The binder, a nanobody, covers a patch of Immunity protein 51 from Pseudomonas where acidic loops surround exposed leucine and phenylalanine side chains. The structures and binding effects described here, however plausible, are computed rather than measured.

Target sequence: MFLEITGFLADDSEDSSIKFELDVQPEFEKAVMDILGWENLAAECDGELLLTDEQVRKISSAINEQLPMTLDMFIGVRG

Starting nanobody sequence: QVQLVESGGGLVQPGRSLRLSCAASGYKLSRLRSAWYRQAPGKQRELVASIFRDGSTNYADSVKGRFTISRDNGKNTVYLQMNSLKPEDTAVYYCNVNRGQYWGQGTQVTVSS

Residues are numbered sequentially along each chain, not by an antibody scheme. The binder's CDR1 lies against the target's Leu9 to Asp11, Leu50 and Asp72, while CDR2 and CDR3 meet the target loop around Asp46 to Leu50. Each mutant is built on and compared with the working design, initially the starting nanobody.

## Mutant 1: Asn98Glu, Arg99His

Predicted engagement of the target wanes sharply with Asn98Glu and Arg99His in CDR3. Asn98 hydrogen-bonds to the backbone of target Leu50, and Arg99 forms a salt bridge with target Glu44. The mutant has no reliable pose, so its contacts are unknown, though added negative charge may suit this acidic surface poorly. Both edits are dropped.

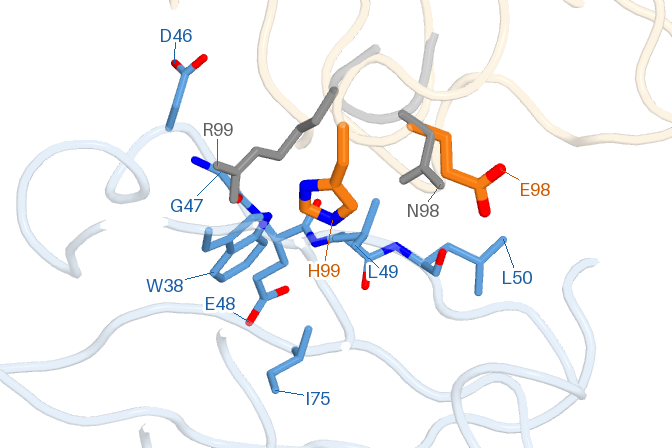
Asn98Glu and Arg99His, overlaid on the earlier pose near target Asp46 to Leu50, with old side chains gray, new ones orange and target residues blue. The close-ups each come from a single predicted structure, whose polar contacts are dashed; the text counts only contacts that most of the models share.

## Mutant 2: Tyr27Ile, Arg31Tyr

Under Tyr27Ile and Arg31Tyr in CDR1, the modelled interface becomes much weaker. Both original residues engage target Asp72, Tyr27 by a hydrogen bond and Arg31 by a salt bridge. Neither replacement is positively charged, and isoleucine cannot hydrogen-bond through its side chain, which may explain why no dependable pose emerges. Neither is kept.

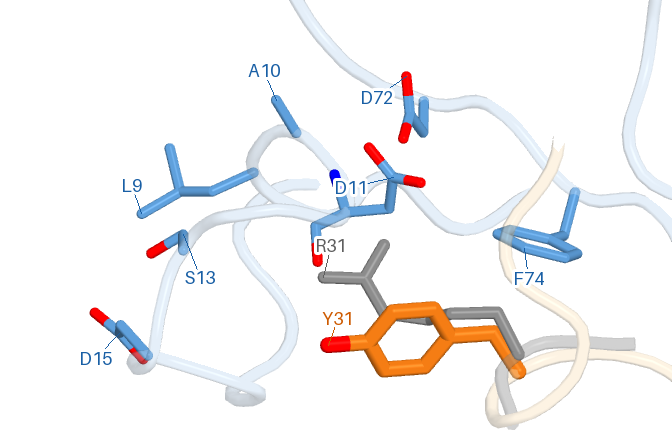
Arg31Tyr, overlaid on the earlier pose near target Leu9, Asp11 and Asp72.

## Mutant 3: Arg33Asp, Phe52Gln

The mutant with Arg33Asp in CDR1 and Phe52Gln in CDR2 is predicted to bind better. Position 33 trades a salt bridge with target Asp46 for a hydrogen bond to the backbone of target Glu48. Gln52 bonds to the Asp46 backbone, where phenylalanine only packed. Bonding to this loop's backbone apparently outweighs the lost charge pairs, though the credit cannot be divided. This becomes the working design.

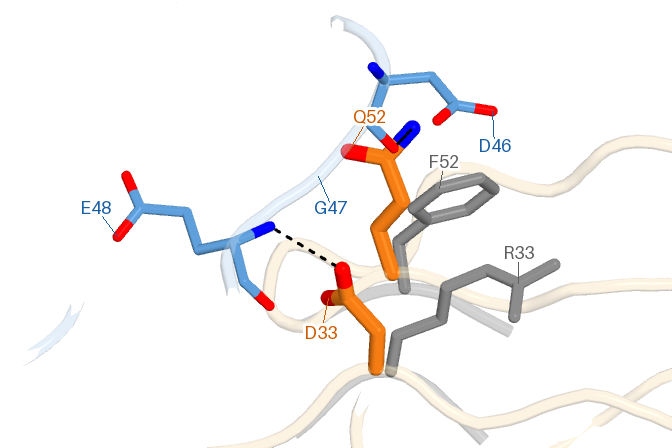
Arg33Asp and Phe52Gln beside target Asp46, Gly47 and Glu48.

## Mutant 4: Arg99His

The computed outcome of Arg99His alone is a large improvement, and it is carried forward. Arginine's salt bridges with target Glu44 and Asp46 give way to a hydrogen bond with the target's Glu48 backbone, while contact with Leu49 persists. The compact ring probably fits this loop better. This casts suspicion on Asn98Glu in mutant 1, although the background there differs.

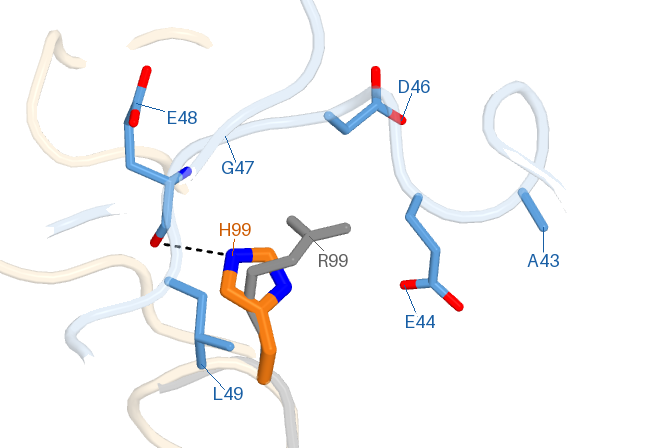
Arg99His beside the target loop from Glu44 to Leu49.

## Mutant 5: Lys28His, Gln101Leu

For Lys28His in CDR1 with Gln101Leu in CDR3, the prediction is a setback. His28 keeps lysine's main-chain bond to target Asp11, bonds further to that residue and touches target Asp12. Position 101 stays peripheral. These contacts do not explain the loss, though removing a positive charge near two aspartates may contribute. The working design stands.

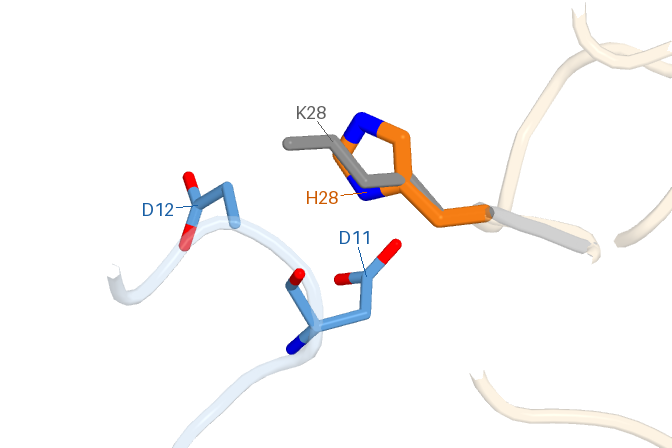
Lys28His beside target Asp11 and Asp12.

## Mutant 6: Arg53Asn, His99Asn

Modelled engagement falls steeply with Arg53Asn in CDR2 and His99Asn, and both are discarded. Arg53 only grazes target Phe8 and Phe74, whereas His99 holds the target's Glu48 backbone and Leu49. Losing the histidine ring is a plausible cause, but without a trustworthy pose neither edit can be singled out.

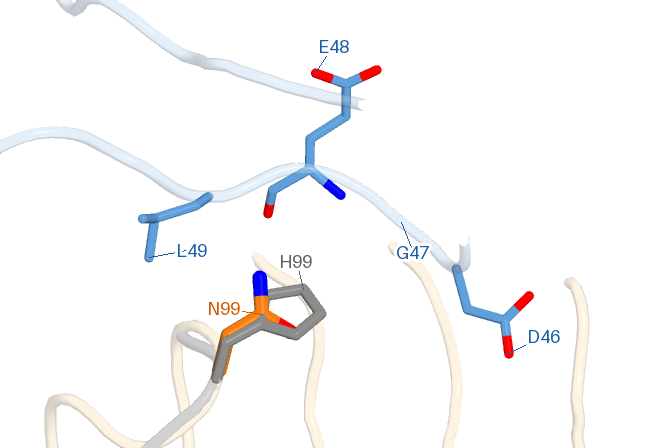
His99Asn, overlaid on the earlier pose near target Asp46 to Leu49.

## Mutant 7: Lys28Gln, Asp33Leu

Under Lys28Gln and Asp33Leu, the interface is expected to become far weaker. Gln28 preserves lysine's contacts with target Asp11. Leu33, however, cannot form aspartate's bond to the target's Glu48 backbone and merely brushes Asp46, making it the likelier cause. Neither edit is retained.

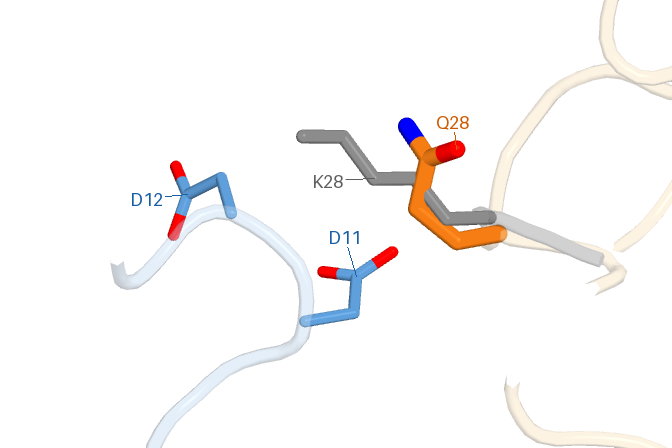
Lys28Gln beside target Asp11 and Asp12.

## Mutant 8: Tyr27Arg, Lys28Arg

The Tyr27Arg and Lys28Arg mutant is predicted to bind worse. Arg27 replaces tyrosine's hydrogen bond to target Asp72 with a salt bridge but stops packing on target Asp11. Arg28 adds a salt bridge with target Glu14. The seemingly favorable new contacts leave the decline unexplained, and the pair is set aside.

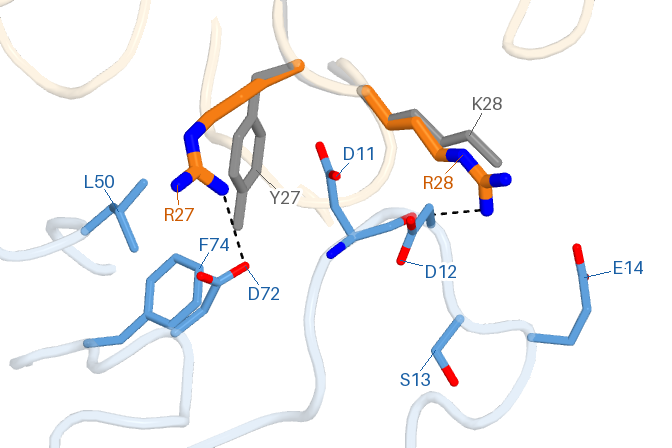
Tyr27Arg and Lys28Arg near target Asp11, Glu14, Leu50 and Asp72.

## Mutant 9: Tyr27Asp, Arg53Lys

The modelled outcome of Tyr27Asp with Arg53Lys is a large loss. Asp27 gives up tyrosine's contacts with target Asp11 and Asp72 and scarcely reaches Leu50, plausibly because it is short and repelled by the aspartates. Binder Lys28 also loses its hold on Asp11, while Lys53 packs against target Phe74. The working design is unchanged.

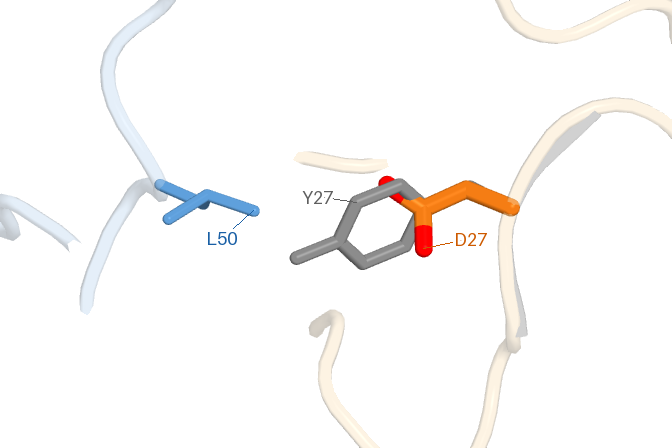
Tyr27Asp near target Leu50, with the old binder overlaid on the new pose.

## Mutant 10: Tyr27Arg, Asp54Tyr

For Tyr27Arg with Asp54Tyr in CDR2, the prediction is an improvement, and this becomes the working design. Arg27 again pairs with target Asp72 and rests on Leu50. Tyr54 lightly touches target Phe8, where aspartate had no steady contact, and binder Ser50 and Gln52 gain hydrogen bonds to target Asp46. Shedding a negative charge may help, but neither edit is tested alone.

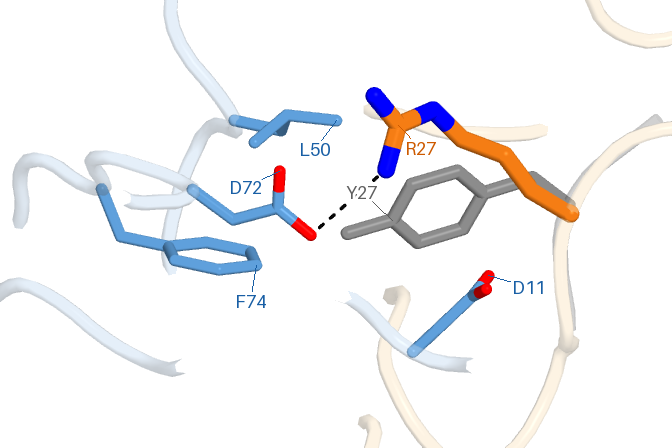
Tyr27Arg near target Asp11, Leu50, Asp72 and Phe74.

## Mutant 11: Lys28Arg, Asp33Thr

Computed engagement wanes markedly with Lys28Arg and Asp33Thr, so neither is kept. Arg28 loses one of lysine's two hydrogen bonds with target Asp11. Thr33, though polar, only skims the target loop and misses aspartate's bond to the Glu48 backbone. Binder Arg31 also loses its contacts with target Asp11, Ser13 and Ser16, suggesting a wider disturbance of CDR1.

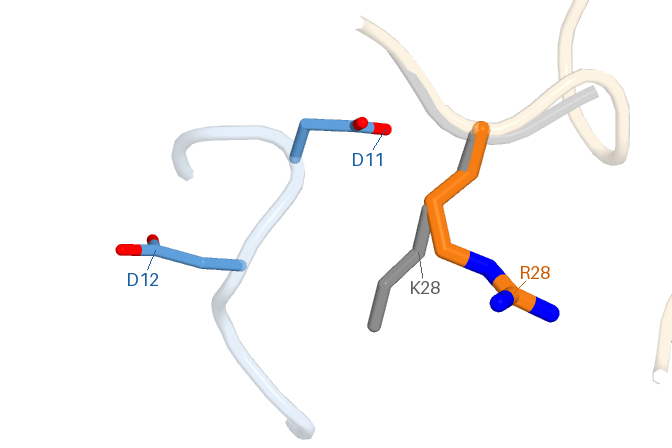
Lys28Arg beside target Asp11 and Asp12.

## Mutant 12: Ser50Arg

Under Ser50Arg in CDR2, the predicted interface is neither appreciably stronger nor weaker. Serine's hydrogen bond to target Asp46 becomes a salt bridge with added packing. The cost of ordering and desolvating a long charged side chain may offset that gain. Ser50 stays.

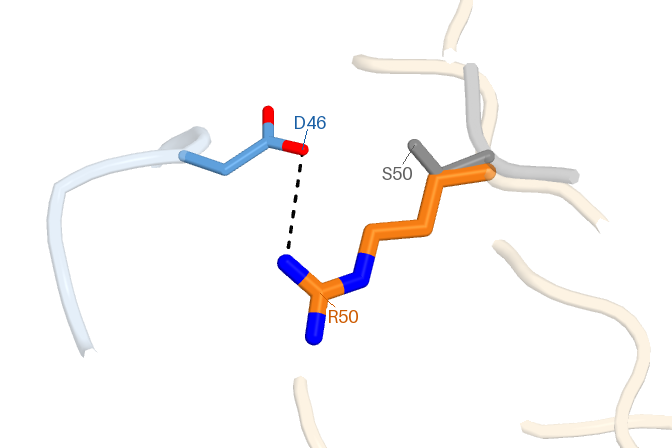
Ser50Arg beside target Asp46.

## Mutant 13: Asp33Glu

The Asp33Glu mutant is expected to bind far worse. Aspartate packs on target Gly47 and bonds to the Glu48 backbone, whereas glutamate makes no lasting contact, and binder Ser50 loses its bond to target Asp46. Since charge is conserved, this position appears to need aspartate's exact reach and geometry, consistent with the leucine and threonine results. Asp33 remains.

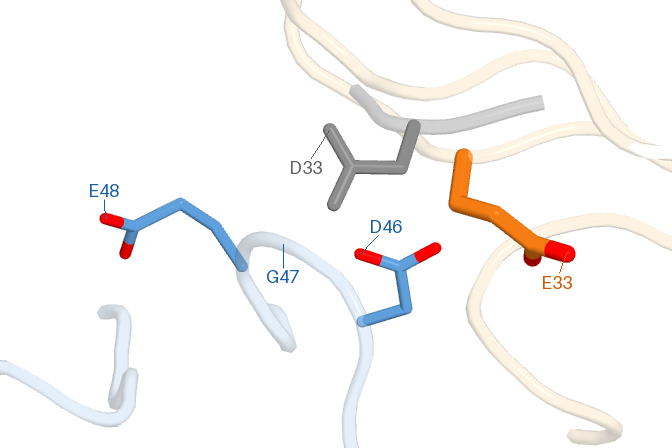
Asp33Glu beside target Asp46, Gly47 and Glu48.

## Mutant 14: Lys28His, Asn98Tyr

The predicted outcome of Lys28His with Asn98Tyr is a large loss, with no credible pose. His28 still reaches target Asp11 in mutant 5, so Tyr98 is the stronger suspect. Its bulky ring may not fit where asparagine bonds to the target's Leu50 backbone. Both edits are dropped.

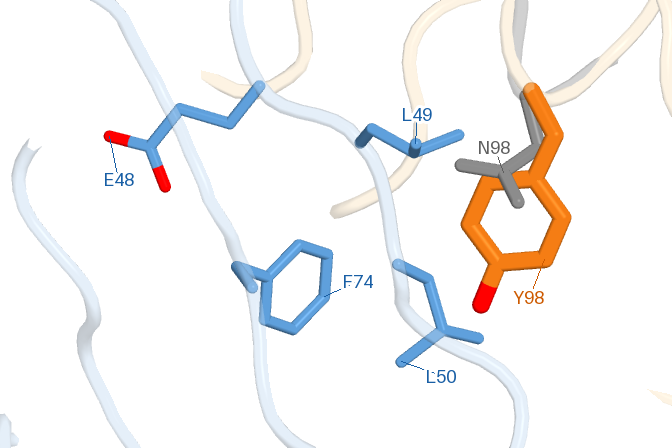
Asn98Tyr, overlaid on the earlier pose near target Glu48, Leu49, Leu50 and Phe74.

## Mutant 15: Asn58Ile, His99Tyr

For Asn58Ile in CDR2 with His99Tyr, the models indicate a setback. Position 58 stays marginal. Tyr99 packs more widely but exchanges histidine's bonds to the backbone of target Asp46 and Glu48 for one to Gly47. Binder Ser50 and Gln52 lose their bonds to Asp46, perhaps because the larger ring displaces the loop. The working design stands.

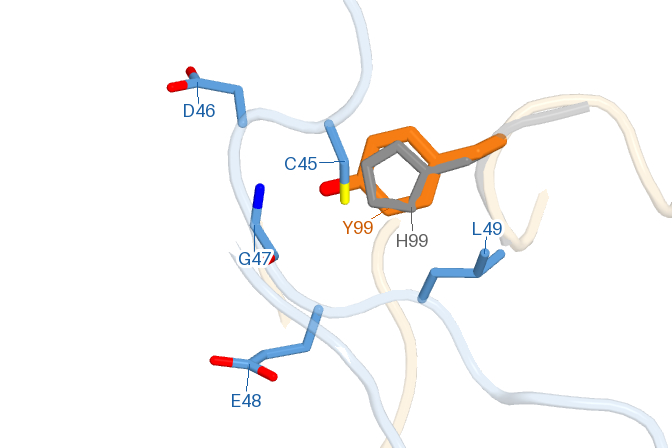
His99Tyr beside target Cys45 to Leu49.

## Mutant 16: Arg53Gly, Asn58His

Predicted engagement drops sharply with Arg53Gly and Asn58His, and neither is adopted. In the working design, Arg53 lies against target Phe8 and Phe74. Glycine removes that packing and may loosen CDR2, while His58 loses asparagine's faint contact with target Asp46. The missing arginine probably matters more.

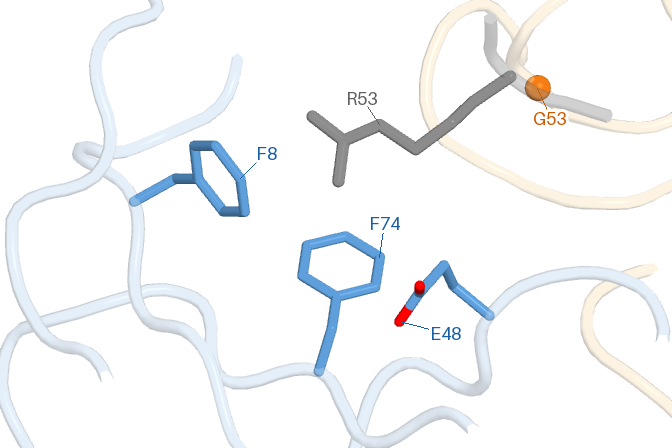
Arg53Gly near target Phe8, Glu48 and Phe74.

## The final design

The best design is mutant 10, which carries Tyr27Arg, Arg33Asp, Phe52Gln, Asp54Tyr and Arg99His. Its interface is modelled with confidence, and it is predicted to bind far better than the starting nanobody.

Final sequence: QVQLVESGGGLVQPGRSLRLSCAASGRKLSRLDSAWYRQAPGKQRELVASIQRYGSTNYADSVKGRFTISRDNGKNTVYLQMNSLKPEDTAVYYCNVNHGQYWGQGTQVTVSS

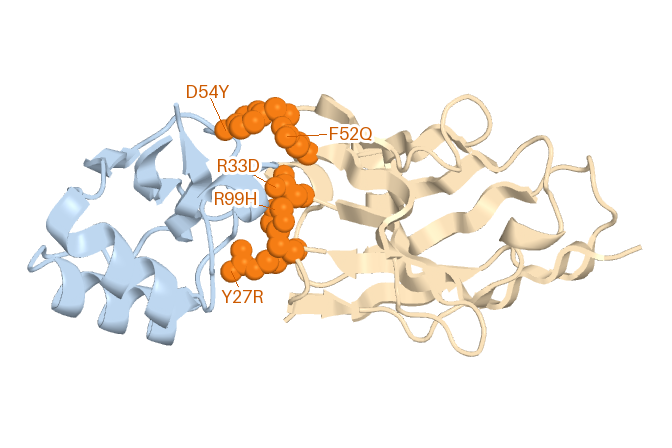
The whole final complex, with the target pale blue, the binder pale orange and side chains that differ from the start as orange spheres.

## What this target wants

The predictions favor compact polar side chains that hydrogen-bond to the backbone of the target's Asp46 to Leu50 loop: Asp33, Asn98 and His99 on the binder. Single edits support Asp33 and His99 most directly. Gln52 and Ser50 add bonds to target Asp46, and arginine at 50 offers no clear gain.

Elsewhere, they favor long basic side chains: Arg27 paired with target Asp72, Lys28 on Asp11, Arg31 along the Leu9 to Ser16 loop, and Arg53 against Phe8 and Phe74. Binder Leu32 supplies hydrophobic packing on target Leu50 and Phe74. These preferences are less certain, since they rest on paired edits or on contacts alone.

The predictions argue against lengthening Asp33 or making it hydrophobic, and against replacing Lys28, Asn98 or His99, placing an acid at 27, or removing the side chain at 53. Although this surface is acidic, extra salt bridges do not reliably improve predicted binding, and a close fit to the loop backbone appears to matter more.